# Fitting a minibinder to a YhcH/YjgK/YiaL family protein

How do you grip a surface that mixes oily side chains with charged ones? A binder has to cover the nonpolar patches while finding partners for any polar groups it takes out of water. That is the problem posed by this site on a YhcH/YjgK/YiaL family protein from Bacillales.

The target: MILDKLTHLLESTVQPANIQRAVQFLAEEDFSSYELGKHIIDEEMFFFLSEYETNSVEDCFWESHQTYLDLHYILEGSEKVGYEQINRLTVKETYNEEKDAIFFTGEVHSTVSLNKGDVLVCFPQDGHMTGINTGNTVTKVRKVILKVKK

The starting minibinder, 82 residues long: GILKQQRFEIDEYSIVIRVDPDGFVLLNTNSDYSEENFTPELRELLDEIERRAEEARSSEDIEEIKELARELAEAIVESINQ

Computed backbone of the complex, before any changes:
């Protein structure tokens, strides 16, 4: 799992080539011109433009992916994301090829805060629980979820 | 990813419905009820949500999905109570 500002990731030379390409795309693209939902870039990358309300941690879902890496790029608002290695979580739904997802249950021991301009990279071993309230109130998040073939 | 997620409190049941941008619906309850328990009517409603989610492009589309998710949560509780 990698967490940094988009501007800092652009300056990094230690990232894998697929992540560097993805970061460059996020930096160059104007997402205000896109509709919500799925957008195909090419054979190796696609993204979702999403808007949603955050929730209490008990209502959020643990997931991981196998075919694509996730880059979560916050455009507006904020959220907390739970993190755990998938070998410490209990499988709830086995791998679904159509969703490219495994779903889990487990306690949340670690969270990170994502704010405008933050990028979170999730690898296949990174169990993540998105959409957690940052405070005592529900907030709205607008973000890009960029899927990059590993 | 998440397109829309809501929690519904109906009677003693808590129903969480998450809709992904690819049109997949995730369901959690505070009971043993699951999709295996769905009636044909519940399945049809879930399928309609999935179709609309796959086509959703605007905030208005999201509001329509939100209303269908509320209907699904209400129907789930009715099904549990039968």
């Amino acid at each position: 799992m990698i967490l940094d500002k988009l501007t800092h990731l652009l300056e990094s030379t230690v990232q894998p080539a697929n992540i560097q390409r993805a970061v460059q795309f996020l930096a160059e693209e104007d997402f205000s011109s896109y509709e919500l939902g799925k957008h195909i870039i090419d054979e190796e990358m696609f993204f979702f433009l999403s808007e949603y309300e955050t929730n209490s941690v008990e209502d959020c879902f643990w997931e991981s992916h196998q075919t694509y890496l996730d880059l979560h790029y916050i455009l507006e608002g904020s959220e907390k994301v739970g993190y755990e290695q998938i070998n410490r979580l209990t499988v709830k739904e086995t791998y679904n090829e159509e969703k490219d997802a495994i779903f889990f249950t487990g306690e949340v021991h670690s969270t990170v805060s994502l704010n405008k301009g933050d990028v979170l990279v999730c690898f296949p071993q990174d169990g993540h629980m998105t959409g957690i309230n940052t405070g005592n109130t529900v907030t709205k998040v607008r973000k890009v979820i960029l899927k990059v073939k590993k | 990813g998440i397109l829309k997620q809501q929690r519904f409190e109906i009677d003693e049941y808590s129903i969480v419905i998450r809709v992904d941008p690819d049109g997949f619906v995730l369901l959690n309850t505070n009971s043993d009820y699951s999709e295996e328990n769905f009636t044909p009517e519940l399945r049809e409603l879930l399928d309609e949500i999935e179709r609309r989610a796959e086509e959703a492009r605007s905030s208005e589309d999201i509001e329509e999905i939100k209303e269908l998710a509320r209907e699904l949560a209400e129907a789930i509780v009715e099904s549990i109570n039968q």

All structures and outcomes here are computed predictions, untested by experiment. Each variant adds one mutation to the best design so far, the incumbent, and is compared with it.

## Gln5Asn

Gln5, in the binder's first strand, rests against target Asn55 and Phe61 and hydrogen-bonds to the Asp59 backbone. Is binding lower or higher after Gln5Asn?

Prediction: Neither; essentially the same.

The shorter amide keeps those contacts, and a backbone hydrogen bond to target Asn55 appears. Binder Ile2 loses its contacts, so gains and losses may cancel. The starting design stays.

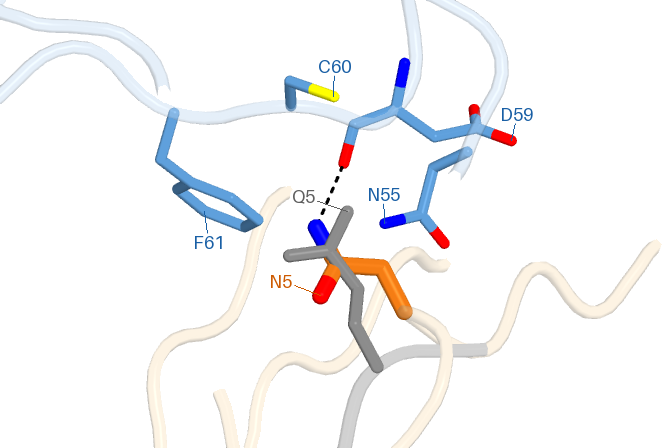
Gln5Asn, with the old side chain gray, the new one orange, and target Asn55, Asp59 and Phe61 blue. Dashes in these pictures mark polar contacts in a single prediction; the description keeps to bonds found in a majority of the models.

## Gly1Met

The binder's first residue only grazes target Glu63 and Ile145. Is Gly1Met harmful or helpful to the complex?

Prediction: Very harmful.

The binder can no longer be placed reliably. There may be no room for a side chain here, but that is a guess.

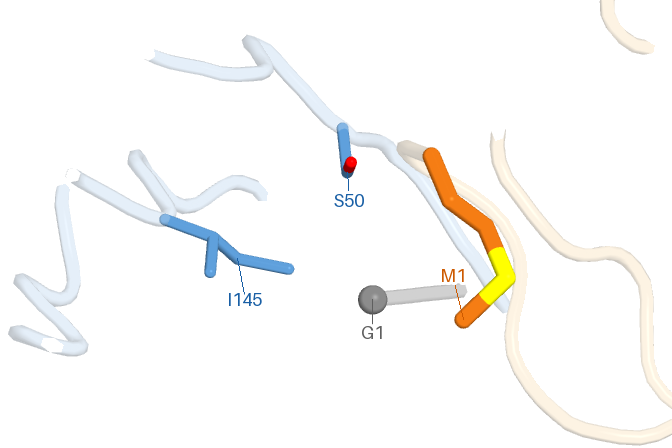
Gly1Met laid onto the earlier pose, beside target Ser50 and Ile145.

## Leu3Ile

Binder Leu3, in the first strand, lightly brushes target Glu51 and Tyr52. Leu3Ile: keep or toss?

Prediction: Toss; binding worsens.

Isoleucine skims target Ser50 and Glu51, the binder shifts, and its Ile2 loses hold of target Ser50 and Tyr52. Branching nearer the backbone may change how this segment sits.

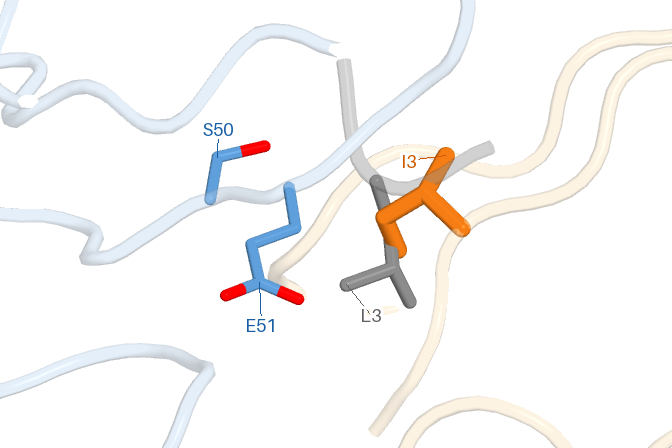
Leu3Ile with target Ser50 and Glu51.

## Leu26Phe

Leu26, in the binder's third strand, lies against target Phe61 and Phe103. How would Leu26Phe change engagement with the target?

Prediction: It leaves engagement about the same.

The ring keeps both aromatic partners and also reaches target Lys99, suggesting that either nonpolar side chain suits the patch. The incumbent retains leucine.

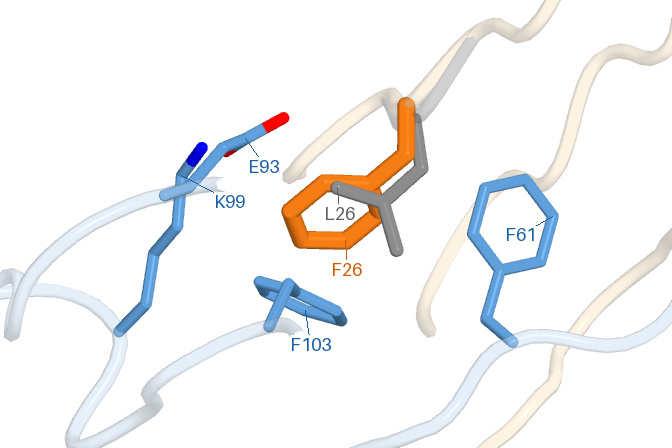
Leu26Phe with target Phe61, Lys99 and Phe103.

## Ser59Leu

Ser59, in the binder's second helix, scarcely reaches target Leu36. Does Ser59Leu help, hurt or make no difference?

Prediction: It helps.

The new leucine settles against target Leu36, probably burying nonpolar surface that a small, polar serine cannot cover. Despite losing a hydrogen bond and a salt bridge elsewhere, this variant becomes the incumbent.

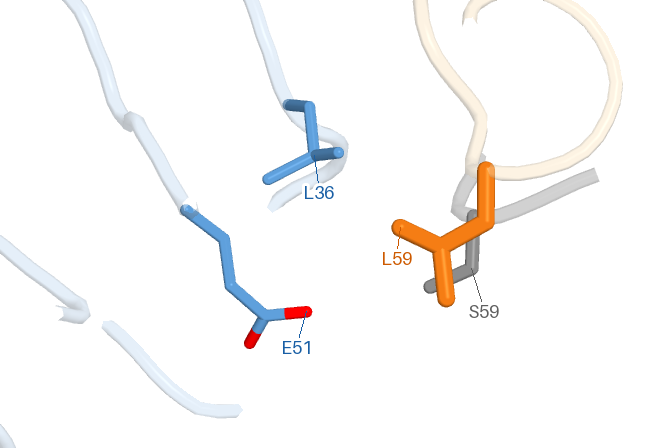
Ser59Leu with target Leu36 and Glu51.

## Ile2Tyr

Ile2, in the binder's opening loop, leans on target Tyr52. What does Ile2Tyr mean for binding?

Prediction: Reduced binding.

Tyrosine lies against target Leu36 and Gly37 instead, and binder Gln5 loses its hydrogen bond to the target's Asp59 backbone. The ring may be too bulky for isoleucine's place.

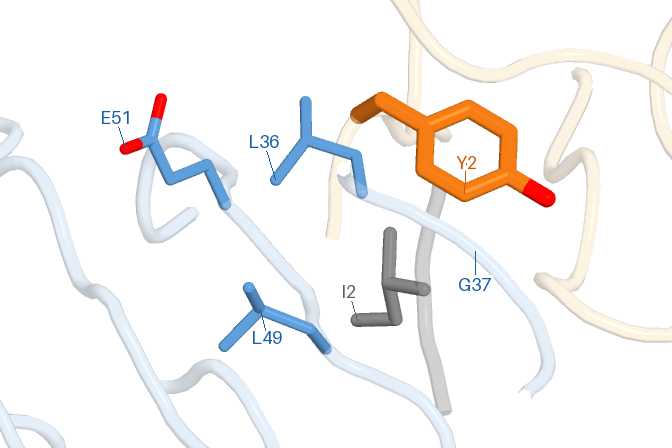
Ile2Tyr with target Leu36 and Gly37, the old binder laid onto the new pose.

## Gln5Asn on the Ser59Leu background

The incumbent's Gln5 touches target Asn55 and Phe61 and hydrogen-bonds to the Asp59 backbone. Is binding lower or higher after Gln5Asn here?

Prediction: Lower.

Asparagine gains a backbone hydrogen bond to target Asn55 but this time misses the one to Asp59. Binder Asp22 and Glu54 also lose polar links to target Lys99. The mutation's effect seems to depend on its surroundings.

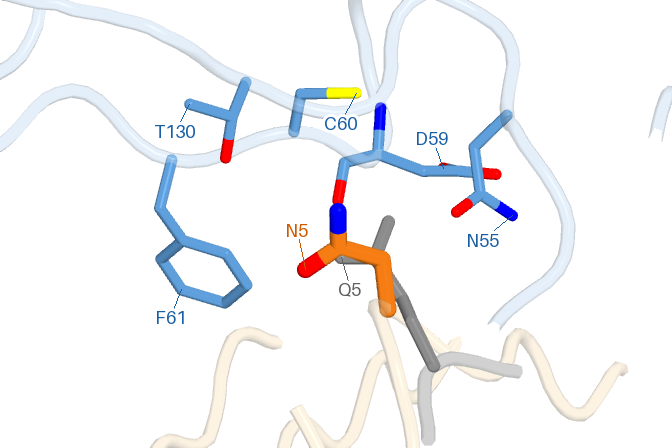
Gln5Asn with target Asn55, Asp59, Phe61 and Thr130.

## Ala56Phe

Ala56, in the loop between the binder's helices, makes only glancing contact with target Leu36 and Gly37. Is Ala56Phe harmful or helpful?

Prediction: Harmful, by a wide margin.

The ring reaches target Leu36, but the binder moves, losing contacts with target Tyr52, Lys99 and Phe103. Making room for the extra bulk probably disturbs the wider fit.

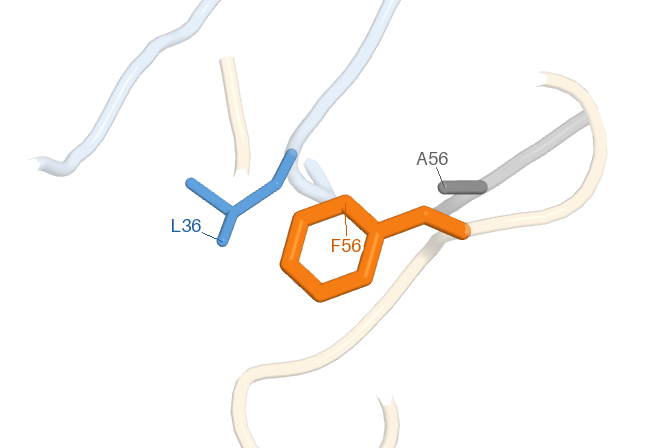
Ala56Phe with target Leu36.

## Leu26Asp

Binder Leu26 meets the rings of target Phe61 and Phe103. Leu26Asp: keep or toss?

Prediction: Toss; binding worsens sharply.

Aspartate stays against both rings and forms a salt bridge with target Lys99. That likely fails to repay the cost of stripping water from a charge in a spot that accepts leucine or phenylalanine.

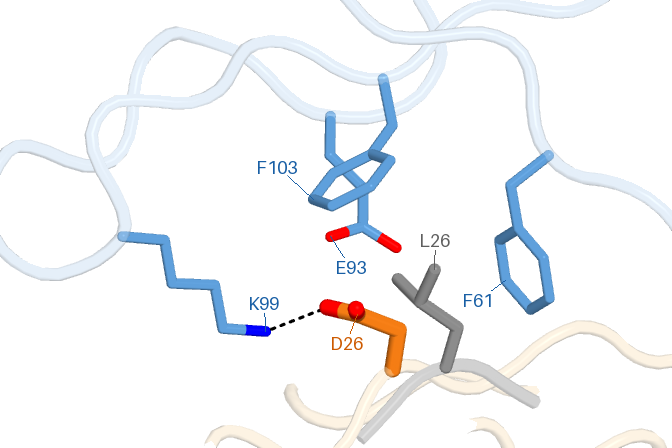
Leu26Asp with target Phe61, Lys99 and Phe103.

## Asp20Val

Asp20, in the binder's second strand, has only slight contact with target Phe103. How would Asp20Val change engagement?

Prediction: It greatly weakens engagement.

No dependable arrangement of the complex emerges, so contacts cannot explain the loss. Aspartate often stabilizes turns and might support the binder loop that follows.

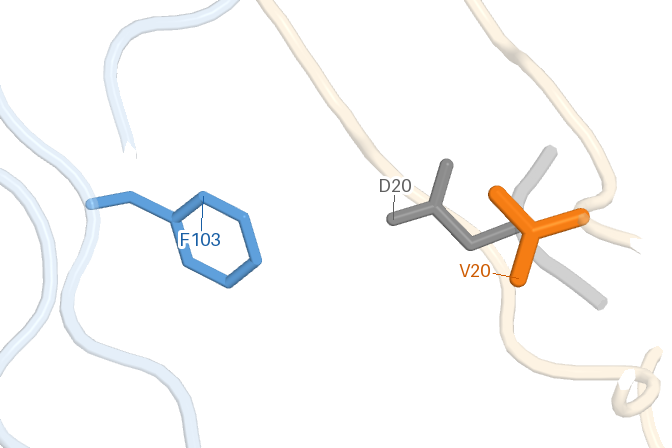
Asp20Val with target Phe103.

## Ile2Phe

Binder Ile2 sits against target Tyr52. Does Ile2Phe help, hurt or make no difference?

Prediction: It hurts badly.

Like tyrosine, phenylalanine trades target Tyr52 for Leu36, and here links to target Lys99 and Phe103 also disappear. Both rings fare worse than isoleucine, suggesting that shape matters as well as oiliness.

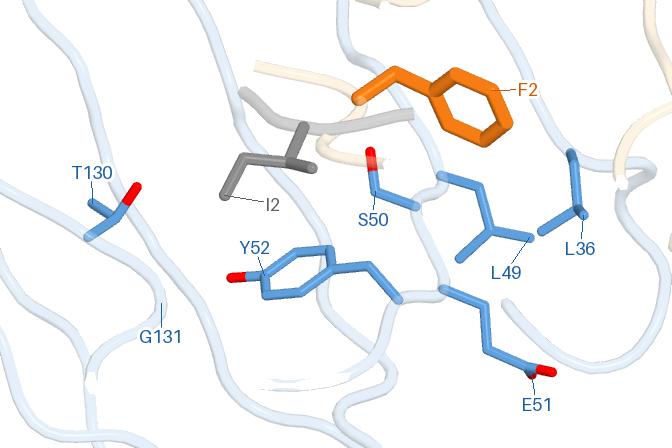
Ile2Phe with target Leu36 and Tyr52.

## Arg18Gly

Arg18, in the binder's second strand, lies along target Phe61 and forms a salt bridge with Glu63. What is the binding consequence of Arg18Gly?

Prediction: Greatly reduced binding.

Glycine hardly reaches target Phe61, and the salt bridge is gone. Losing both roles probably explains the drop, though glycine may also loosen the strand.

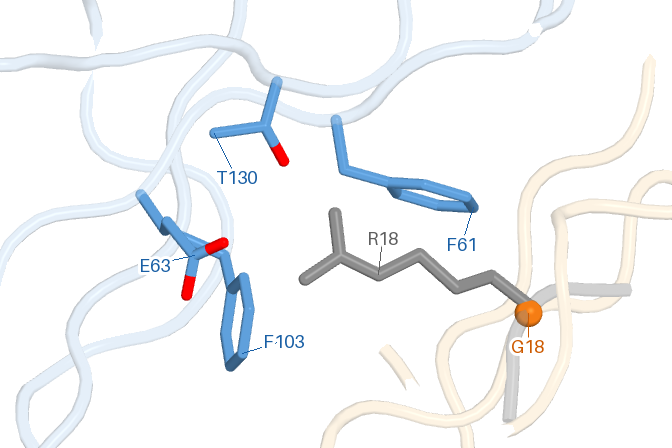
Arg18Gly with target Phe61 and Glu63.

## Ile2Arg

Binder Ile2 offers target Tyr52 a compact nonpolar surface. Is binding lower or higher after Ile2Arg?

Prediction: Much lower.

The binder's placement becomes too uncertain to read contacts from. Together with the aromatic variants, this suggests that position 2 tolerates larger side chains poorly, charged or not.

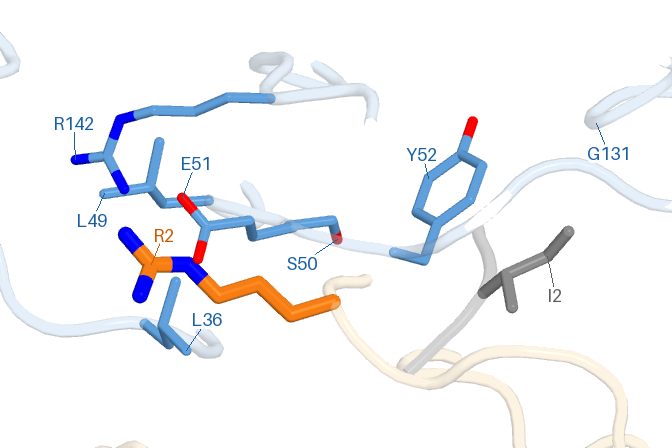
Ile2Arg laid onto the earlier pose, with target Leu36, Tyr52 and Arg142.

## Asp22Phe

Asp22, in a binder loop, touches target Phe48 and Lys99 and makes a backbone hydrogen bond to the latter. Is Asp22Phe harmful or helpful?

Prediction: Strongly harmful.

The ring meets target Phe48 and Lys147 but abandons Lys99, which also loses its salt bridge with binder Glu54. An acid probably suits this lysine-rich area better.

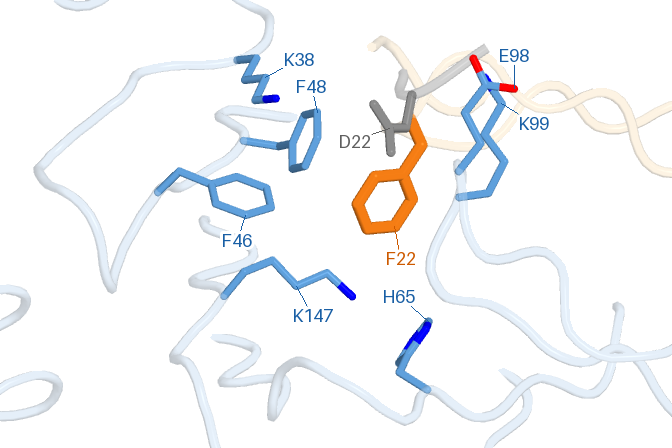
Asp22Phe with target Phe48, Lys99 and Lys147.

## Arg57Leu

Arg57, between the binder's helices, rests on target Glu35 and shares a backbone-to-backbone hydrogen bond with Leu36. Arg57Leu: keep or toss?

Prediction: Toss; binding is far worse.

Leucine merely grazes both residues, and the hydrogen bond is lost. Arginine may help position the loop by favoring the acidic neighbor on the target.

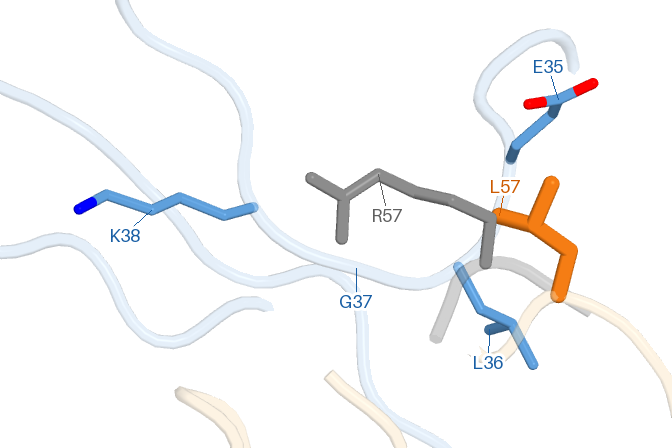
Arg57Leu with target Glu35 and Leu36.

## Lys4Leu

Lys4, in the binder's first strand, has no consistent contact with the target. How would Lys4Leu change engagement?

Prediction: It strengthens engagement.

Leucine has no lasting contact either, but binder Ile2 regains its backbone hydrogen bond to target Ser50. The benefit seems indirect, perhaps through a steadier strand. The incumbent is now Lys4Leu + Ser59Leu.

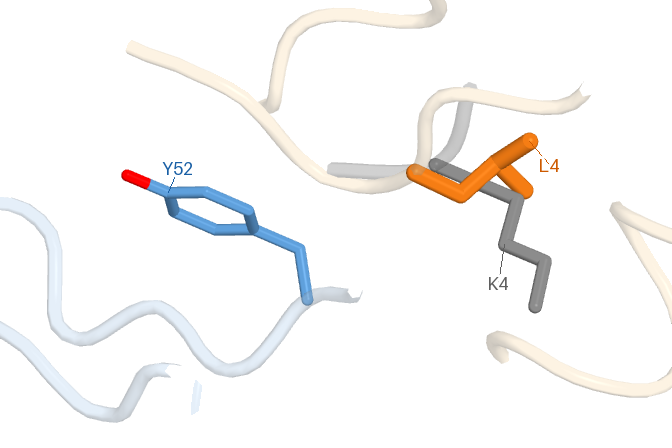
Lys4Leu with target Tyr52.

## Asp22Glu

Binder Asp22 still touches target Phe48 and Lys99, with a backbone hydrogen bond to the lysine. Does Asp22Glu help, hurt or make no difference?

Prediction: It is roughly neutral.

Glutamate keeps both partners, while binder Gly23 takes over the hydrogen bond. Preserving the charge may be what makes this tolerable. The incumbent keeps aspartate.

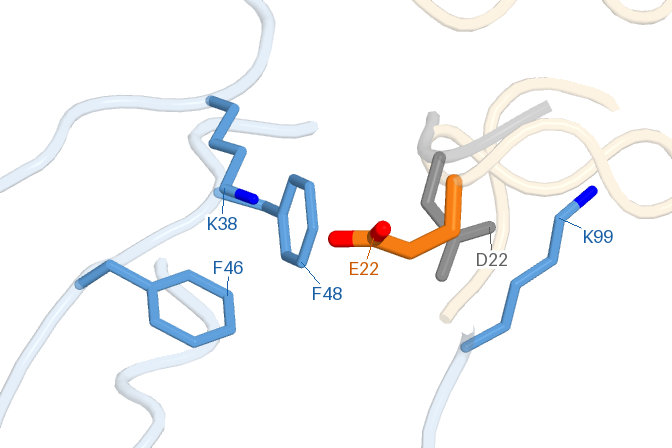
Asp22Glu with target Lys38, Phe48 and Lys99.

## Arg57Leu on the Lys4Leu + Ser59Leu background

Binder Arg57 still meets target Glu35 and the Leu36 backbone. What does Arg57Leu mean for binding here?

Prediction: Much reduced binding.

Leucine now rests against target Glu35, but the bond to Leu36 again disappears, as do links to Lys99. Packing alone apparently cannot replace arginine.

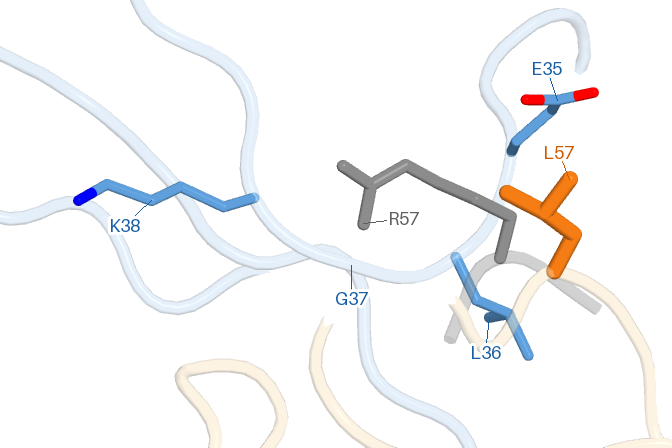
Arg57Leu with target Glu35, Leu36, Gly37 and Lys38.

## Gln5Asn on the Lys4Leu + Ser59Leu background

In this incumbent, Gln5 touches target Asn55 and makes a backbone hydrogen bond to it. Is binding lower or higher after Gln5Asn?

Prediction: Higher.

Asparagine keeps those contacts and adds hydrogen bonds to target Asn55 and the Asp59 backbone, while binder Arg7 gains contact with Asp59. Glutamine already made the Asp59 bond in the earlier backgrounds, which may explain why asparagine pays only here. The mutation is kept.

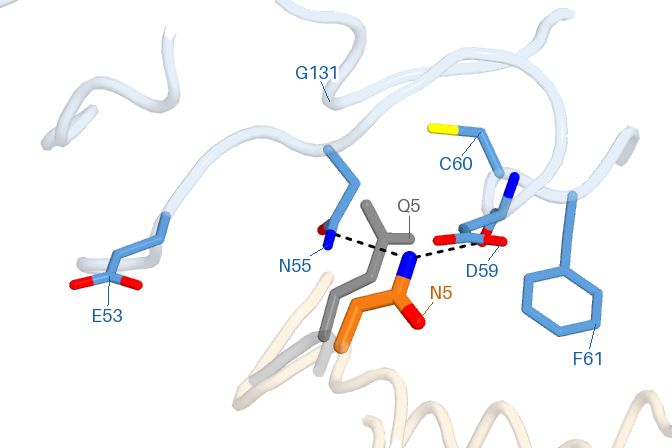
Gln5Asn with target Asn55, Asp59, Cys60 and Phe61.

## Lys4Leu + Gln5Asn + Ser59Leu

The best design carries these three mutations: GILLNQRFEIDEYSIVIRVDPDGFVLLNTNSDYSEENFTPELRELLDEIERRAEEARSLEDIEEIKELARELAEAIVESINQ

It is predicted to bind far better than the starting design, and its interface is modelled with confidence.

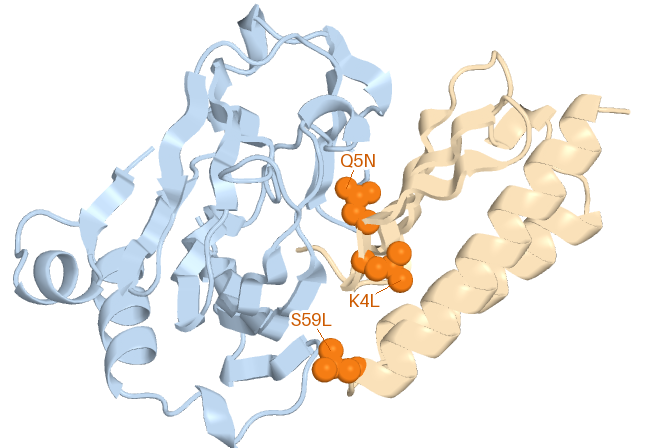
The final complex, with the target pale blue, the binder pale orange, and the Lys4Leu + Gln5Asn + Ser59Leu side chains as orange spheres.

## What this target wants

The predictions favor nonpolar cover for target Phe61 and Phe103, supplied by binder Val16, Phe24 and Leu26. Position 26 accepts phenylalanine but fares poorly with aspartate. Target Leu36 favors leucine over serine at binder position 59, and beside target Tyr52, binder Ile2 beats every replacement tried.

Polar contacts surround this packing. Binder Arg18 pairs with target Glu63, binder Arg7 with target Asp59, and binder Glu54 with target Lys99, though of these only Arg18 is tested by mutation. The predictions also favor an acid at binder position 22 and arginine at 57. Leucine at position 4 appears to help indirectly, and asparagine at 5 helps only in the background that includes it.

They argue against large side chains at binder positions 1, 2 and 56, and against assuming that a residue with little target contact, such as binder Leu3 or Asp20, is free to change. A new local contact is worth having only if the rest of the modelled interface largely holds together.